# Review of antibody Fv variants against glutaredoxin

Target, glutaredoxin: MSAPPNSPAATGAAISSEPNPVREAIAKAIAEHRVILFMKGTPEAPACGFSARTVAALKALDAPFAAVDVLPDPRIRQELSAISSWPTIPQLFVDGELLGGCDIVTEMYESGELAAALR

Starting Fv, numbered sequentially along each chain: VH: QVQLVQSGAEVKKPGSSVKVSCKASGGTFRRYVISWVRQAPGQGLEYLGYILVIFDITNYNEKFKGRVTITADKSTSTAYMELSSLRSEDTAVYYCARANGPSVLRFSKPMVWGQGTMVTVSS VL: DVVMTQSPLSLPVTLGQPASISCRSSQSLVLSDVFILLNWFQQRPGQSPRRLIYKASNRASGVPDRFSGSGSGTDFTLKISRVEAEDVGVYYCMQNFQLPATFGQGTKLEIK

Co-folded model of the target and the binder:
């Protein structure tokens, strides 16, 4: 039950000192929005079940959030996962920190912890 | 509230292996990133690697790649670090620490450190 | 690997006086204008390390306000405004900008 040797997180690139405008843009977005979701599709039209469930949890709490669709540009997912060391989409950030993906967010929604974090 | 309790001190011969345990309590272990850090006597801190427990995904300091293996057992809330082909310079206190997520973007919650495990490698 | 260089390595201080520890990184630790991935740790004698400062200038929970961090780019400073007896120990800067995370050599603070 070890992780596959070639998973994106297991082989994640070290952050280079060379300019990387995609990483800089992602980091800026995470800093500028209190709640931001990186997802497949949009909140109005999620493109996978994991993204849809995560959006549903946020909407059920009436929590305002920014969203970034990672599908139009594969560099977004690649650079996001390198920065976060998190292998899956969606990824929810609150107050500049990664909270988790769909399964963590769903678990926190069910326990009431998500509502507390978003307050 | 979160505590990390490590296994006891070990004395090992060169060429053997050691496996140090790190048992977590007081939180949700599957959400943790467990990092391993060592400190040789009279020396500074040296990073070994981490495990992202929820996915069983590891990252190792390349200095130790091939000799270090980090694992986690969700059923017992315990992380392990195994170091093989031991040398005298591996004599150190080995610490586990819980960060609040992936290392780059997880920084505001208190890190929790285990008490340390002394590993002595001698002939 | 990112090399972290601390100075001084030994810092004798009179109780009640200020202390200042410098840390220099071999490359910028700025991910963006708001993320500076530099940490400060304290290790009291016989204890595990604890984090004092994250993101260069943010105090961790429970850390007294006499500790402050500053700096950006490659040059960083930890300051203690008035040293107390409980501050004896070794102080490390640490970067988590690039894997592997790396620590400075440590600064041993002692009361003279």
């Amino acid at each position: 039950m070890s992780a596959p040797p070639n998973s994106p997180a297991a082989t994640g690139a070290a952050i280079s000192s060379e300019p990387n405008p995609v990483r800089e843009a992602i980091a800026k977005a995470i800093a500028e929005h209190r709640v931001i979701l990186f997802m497949k599709g949009t909140p109005e039209a999620p493109a996978c079940g994991f993204s849809a469930r995560t959006v549903a949890a946020l909407k059920a709490l009436d929590a305002p959030f920014a969203a970034v669709d990672v599908l139009p540009d594969p560099r977004i997912r690649q650079e996001l996962s390198a920065i976060s060391s998190w292998p899956t989409i969606p990824q929810l950030f609150v107050d500049g920190e990664l909270l988790g993906g769909c399964d963590i967010v769903t678990e926190m929604y069910e326990s009431g912890e998500l509502a507390a974090a978003l307050r | 509230q979160v505590q990390l309790v490590q296994s006891g001190a070990e004395v090992k011969k060169p060429g053997s292996s050691v496996k140090v345990s790190c048992k977590a309590s007081g939180g949700t272990f599957r959400r943790y990133v467990i990092s391993w850090v060592r400190q040789a006597p009279g020396q500074g801190l040296e990073y070994l690697g981490y495990i992202l427990v929820i996915f069983d995904i590891t990252n190792y300091n390349e200095k130790f790649k091939g000799r270090v293996t980090i694992t986690a057992d969700k059923s017992t809330s315990t992380a392990y670090m195994e170091l093989s082909s031991l040398r005298s310079e591996d004599t150190a206190v080995y610490y586990c620490a819980r960060a609040n997520g992936p290392s780059v973007l997880r920084f505001s919650k208190p890190m929790v450190w285990g008490q340390g495990t002394m590993v002595t490698v001698s002939s | 690997d990112v090399v972290m260089t601390q100075s001084p390595l030994s810092l004798p201080v009179t109780l009640g006086q200020p202390a200042s520890i410098s840390c220099r990184s071999s490359q910028s630790l700025v991910l963006s204008d708001v993320f500076i991935l530099l940490n400060w740790f304290q290790q009291r004698p016989g204890q595990s390390p604890r984090r004092l400062i994250y993101k260069a200038s943010n105090r961790a929970s429970g850390v007294p306000d006499r500790f402050s961090g500053s700096g950006s780019g490659t040059d960083f400073t930890l300051k203690i405004s008035r040293v107390e007896a409980e501050d004896v120990g070794v102080y490390y800067c640490m970067q988590n900008f690039q894997l592997p995370a790396t620590f400075g050599q440590g600064t041993k603070l002692e009361i003279k």

All structures and binding changes here were computed predictions, not laboratory measurements.

## 1. Light 31 and 98

Light L to N at position 31, with Q to W at position 98, seemed to diminish predicted affinity sharply. Light L31 had rested against target A27, and light Q98 had grazed target I15. The variant could not be placed reliably, so its contacts offered no explanation.

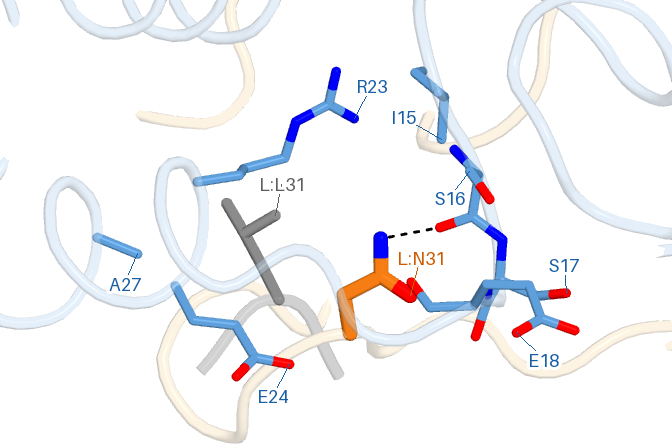
Light L to N at position 31, old side chain gray and new orange, with target I15, R23 and A27 in blue. Each close-up shows one of several predicted models, with close polar atoms joined by dashes; the text counts only contacts that most of the models share.

## 2. Heavy 57 and 103

Heavy I to E at position 57, with S to G at position 103, improved predicted affinity, and this variant became the parent. Heavy 57 lost its contact with target P87, while heavy G103 brushed target I83, S84 and S85, where serine had made no steady contact. Glycine may have let the loop settle closer, but neither substitution was tested alone.

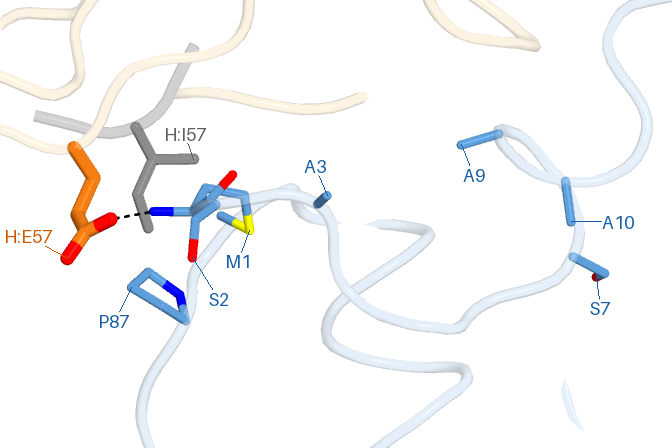
Heavy I to E at position 57, with target A9, A10 and P87.

## 3. Heavy 52 and 106

With heavy L to W at position 52 and R to H at position 106, predicted binding went down. Heavy W52 kept target W86 and added S85, while neither residue at heavy 106 made steady contact. The pose shifted: heavy T28 gained target E107 and E113, but heavy R31 lost its salt bridge to target E107, and heavy F55 left target T88. The bulky indole may have displaced the binder.

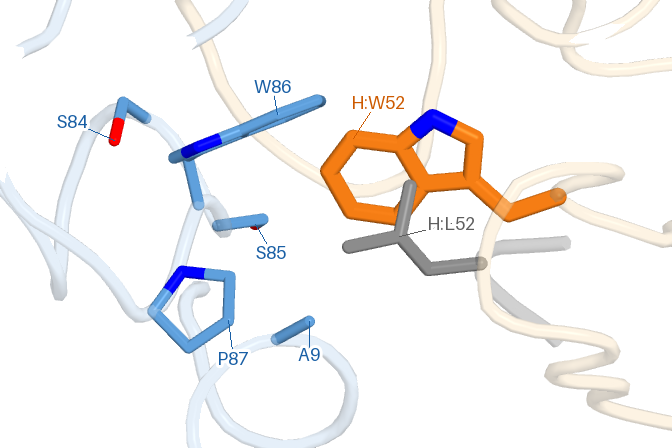
Heavy L to W at position 52, with target S85, W86 and P87.

## 4. Heavy 52 and 57

Heavy L to V at position 52 and E to T at position 57 left a much weaker predicted binder. Heavy 52 still met target W86, and the previously unengaged heavy 57 skimmed target N6. The pose moved, but these contacts did not explain so large a loss.

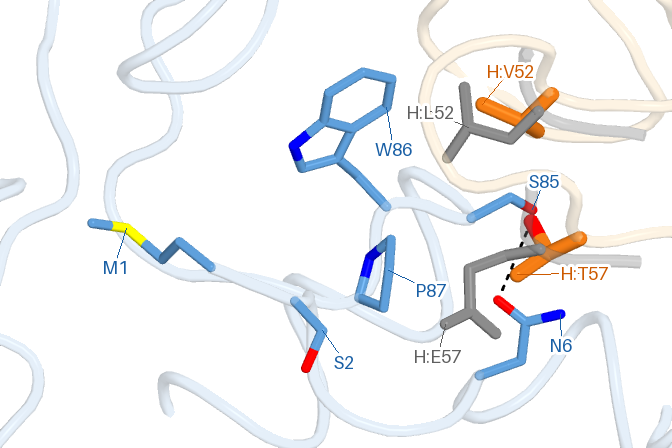
Heavy L to V at position 52 and E to T at position 57, with target N6 and W86.

## 5. Heavy 31

Heavy R to K at position 31 appeared to reduce predicted affinity greatly. Lysine stayed against target I104 but lost arginine's salt bridges to target E107 and E113. The binder shifted, and heavy V104 left target I83. Charge alone seemed insufficient, perhaps because spanning those glutamates required arginine's longer reach and broad guanidinium group.

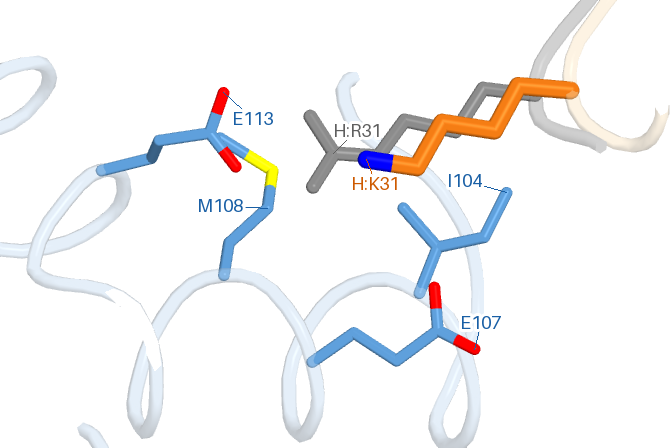
Heavy R to K at position 31, with target I104, E107 and E113.

## 6. Heavy 102 and light 31

Heavy P to V at position 102, with light L to Y at position 31, severely weakened predicted affinity. In the parent, heavy P102 had grazed target S85, and light L31 had nestled among target R23, A27 and I83. No dependable pose emerged, leaving the cause open.

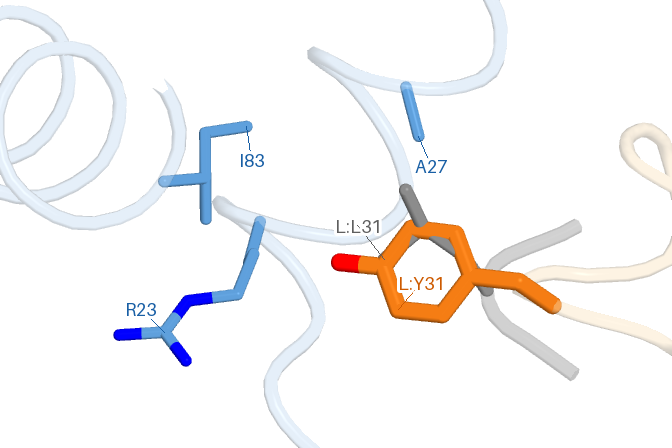
Light L to Y at position 31, with target R23, A27 and I83.

## 7. Light 31

With light L to F at position 31, predicted binding fell. The ring retained target R23 and I83 but lost A27, suggesting that branched leucine fitted this helical surface better than a flat aromatic group.

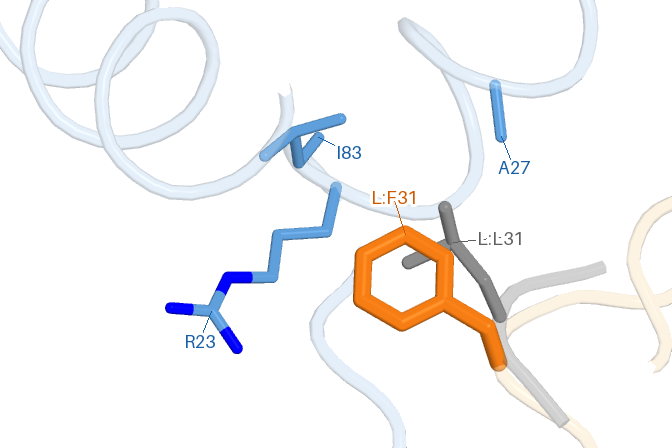
Light L to F at position 31, with target R23, A27 and I83.

## 8. Heavy 105

Heavy L to F at position 105 made a stronger predicted binder, which became the parent. Phenylalanine preserved leucine's contacts with target I83 and F93 and its backbone hydrogen bond to target L98, while also reaching target I30 and S84. The ring probably filled this largely hydrophobic pocket more completely.

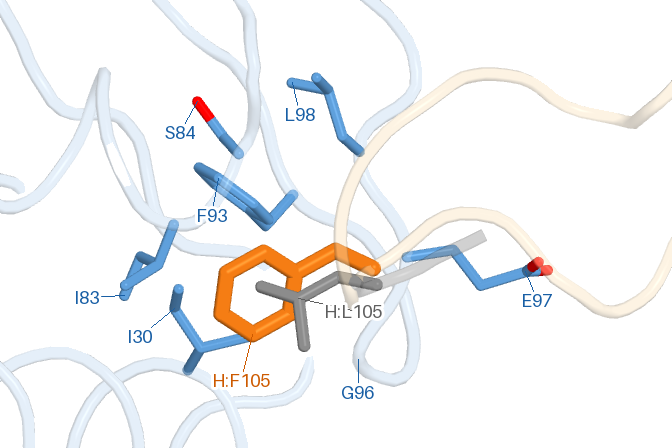
Heavy L to F at position 105, with target I30, I83, S84 and F93.

## 9. Heavy 102 and 108

Heavy P to D at position 102, with S to Y at position 108, seemed to cut predicted affinity steeply. Heavy P102 had lightly touched target S85, and heavy S108 had hydrogen bonded to target E97. The variant's placement was too uncertain to show what replaced those contacts.

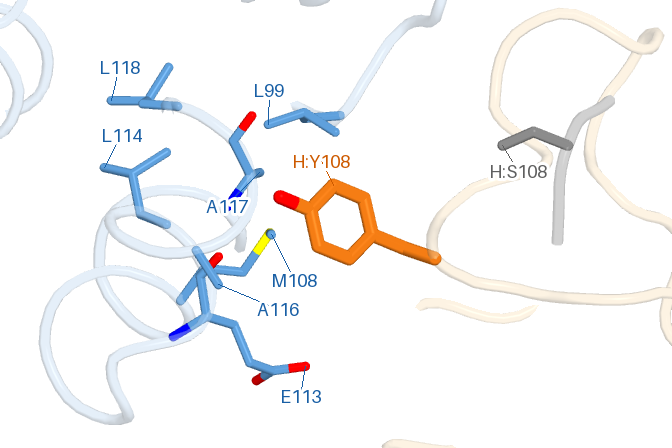
Heavy S to Y at position 108, laid onto the parent's pose, with target M108, E113 and L114.

## 10. Heavy 108 and 109

Heavy S to Y at position 108, with K to L at position 109, greatly weakened predicted affinity. Heavy Y108 lost the hydrogen bonds to target E97 and only brushed target S85, while heavy 109 remained unengaged. In the altered pose, heavy R30 and R31 lost salt bridges to target D103 and E107, respectively. Tyrosine may have been too large for serine's site, although its effect was not isolated.

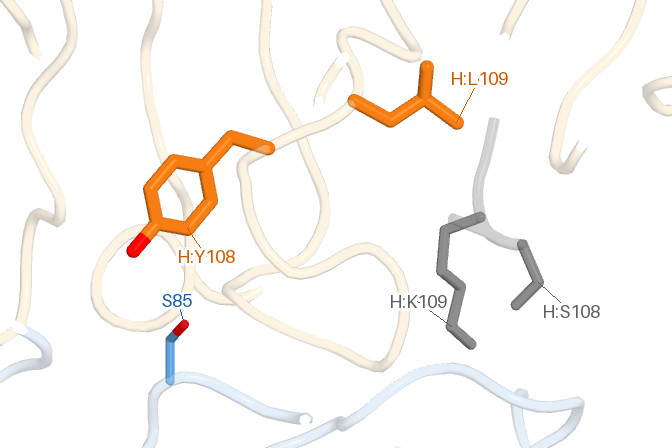
Heavy S to Y at position 108 and K to L at position 109, with target S85 and the parent laid onto the new pose.

## 11. Heavy 105 and 106

With heavy F to M at position 105 and R to M at position 106, predicted binding dropped. Heavy M105 kept phenylalanine's partners, and heavy M106 settled against target L98, which arginine had only skimmed. The contacts did not explain the decline, though a flexible chain may have filled the pocket less well than a ring.

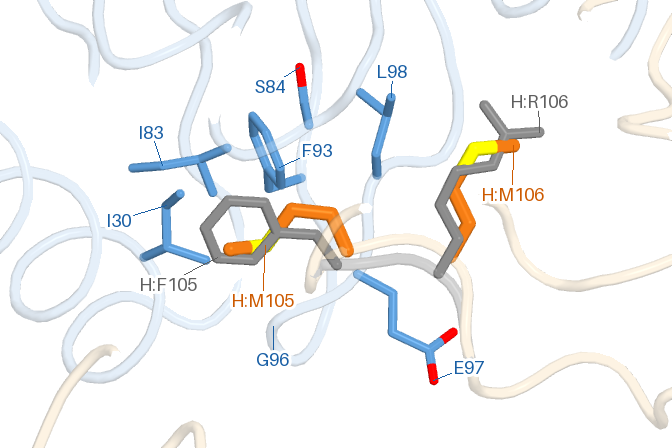
Heavy F to M at position 105 and R to M at position 106, with target I83, F93 and L98.

## 12. Heavy 55

Heavy F to Y at position 55 left an about equally good predicted binder, and the parent was retained. Either ring lay against target W86, P87 and T88, suggesting room for the hydroxyl. Heavy L52 gained target P87, while heavy R30 lost its salt bridge to target D103.

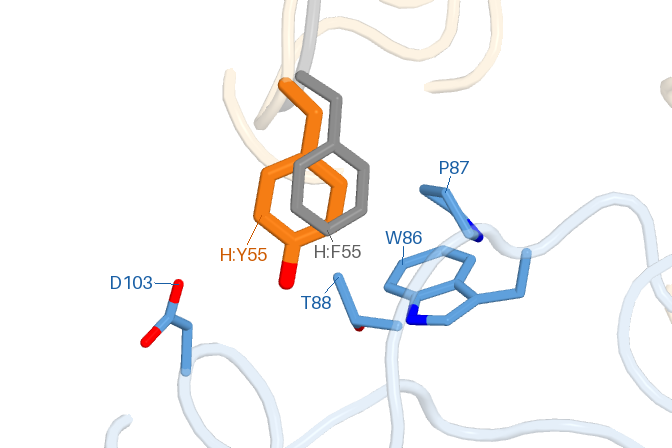
Heavy F to Y at position 55, with target W86, P87 and T88.

## 13. Heavy 57 and light 32

Heavy E to I at position 57, with light S to T at position 32, appeared to enhance predicted affinity, and both were carried forward. Heavy E57 had by now come against target P87, and the restored isoleucine added target A10. Light T32 brushed target E24 as well as A27. Light Q98 gained packing and a hydrogen bond with target I15, while light F35 lost target I30. Better nonpolar contact may have helped, but neither substitution could be credited alone.

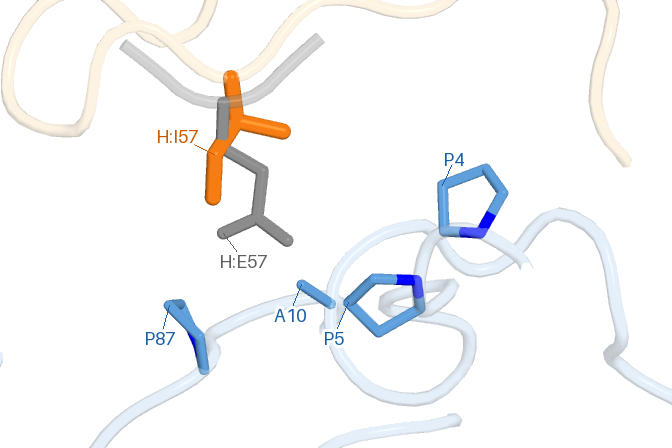
Heavy E to I at position 57, with target A10 and P87.

## 14. Heavy 103 and light 34

Heavy G to M at position 103, with light V to Y at position 34, sharply lowered predicted affinity. Heavy 103 still grazed target I83 through S85, and light 34 still met target A31. However, heavy P102 left target S85, and heavy R106 lost hydrogen bonds to the target backbone at S84 and S85. Added bulk at either site may have unsettled the heavy loop.

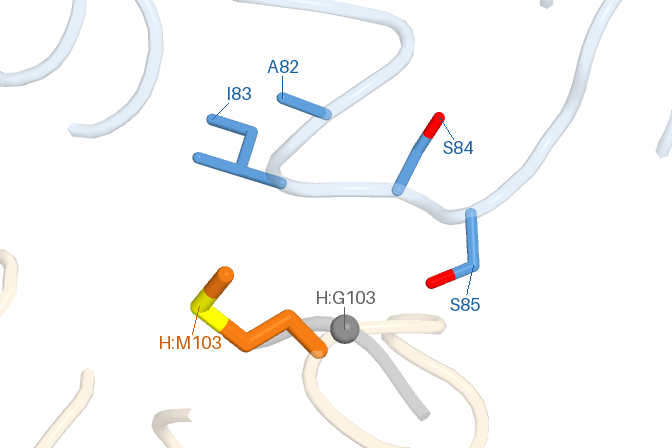
Heavy G to M at position 103, with target I83, S84 and S85.

## 15. Heavy 105

With heavy F to R at position 105, predicted binding fell steeply. Phenylalanine had sat among target I30, I83, S84 and F93, whereas arginine yielded no reliable pose. The cost of burying a charge in this nonpolar pocket was a likely cause.

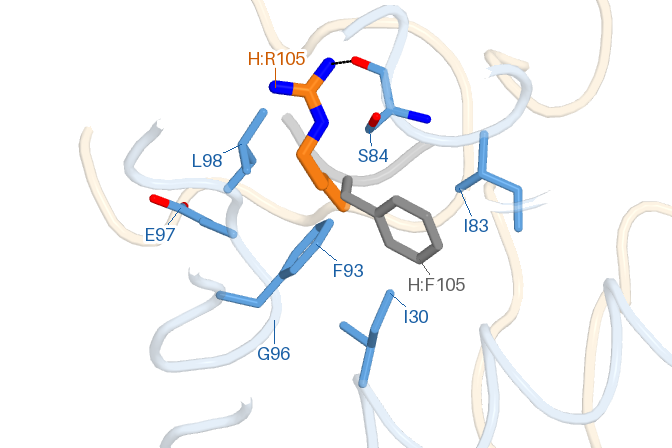
Heavy F to R at position 105, with target I30, I83 and F93.

## 16. Heavy 55 and light 35

Heavy F to V at position 55 and light F to W at position 35 produced a far weaker predicted binder. Heavy F55 had covered target W86 through T88, and light F35 had met target A27, A31 and G96. Without a trustworthy pose, lost coverage at one site could not be distinguished from crowding at the other.

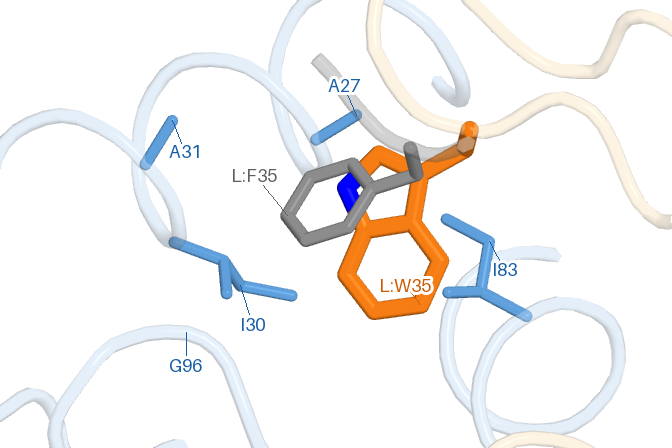
Light F to W at position 35, with target A27, A31 and G96.

## 17. Heavy 54

Heavy I to N at position 54 seemed to diminish predicted affinity greatly. Isoleucine had leaned on target I104, but asparagine found no steady partner. Heavy L52 also lost target W86, and light Q98 lost target I15. The hydrophobic contact may have helped seat the wider interface.

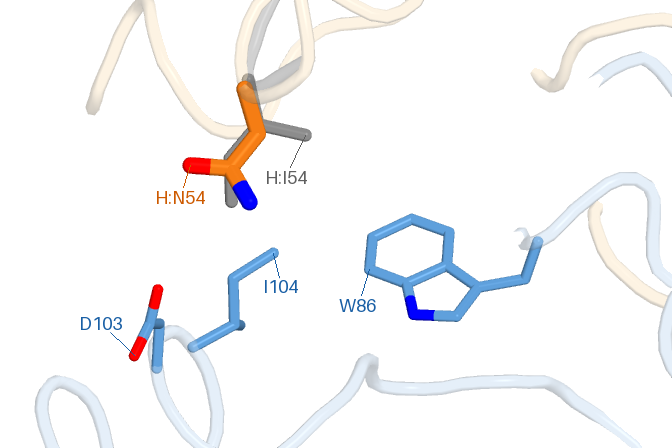
Heavy I to N at position 54, with target W86, D103 and I104.

## What the predictions favored

The best design was variant 13: VH: QVQLVQSGAEVKKPGSSVKVSCKASGGTFRRYVISWVRQAPGQGLEYLGYILVIFDITNYNEKFKGRVTITADKSTSTAYMELSSLRSEDTAVYYCARANGPGVFRFSKPMVWGQGTMVTVSS VL: DVVMTQSPLSLPVTLGQPASISCRSSQSLVLTDVFILLNWFQQRPGQSPRRLIYKASNRASGVPDRFSGSGSGTDFTLKISRVEAEDVGVYYCMQNFQLPATFGQGTKLEIK

It carried heavy S to G at position 103, heavy L to F at position 105 and light S to T at position 32. Its predicted binding was far better than the start's, with a confidently modelled interface.

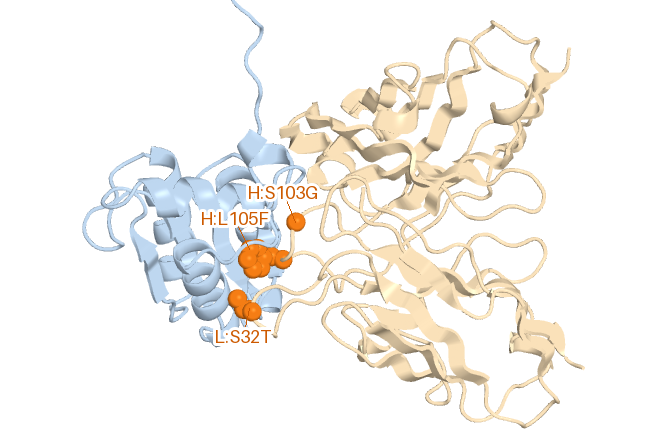
The final complex, target pale blue and binder pale orange, with side chains that differ from the start as orange spheres.

The clearest preferences came from single substitutions. The predictions favored phenylalanine at heavy 105 in the pocket of target I30, I83 and F93, and arginine at heavy 31 against target E107 and E113. They also favored branched hydrophobic residues: isoleucine at heavy 54 on target I104, and leucine at light 31 beside target A27. At heavy 55, either phenylalanine or tyrosine suited target W86 through T88.

Paired substitutions gave more tentative support to glycine at heavy 103, leucine at heavy 52 and a small hydrogen-bonding serine at heavy 108 facing target E97. The predictions disfavored arginine at heavy 105, lysine at heavy 31, a polar amide at heavy 54 and aromatic rings at light 31, and, less certainly, added bulk at heavy 103 and 108.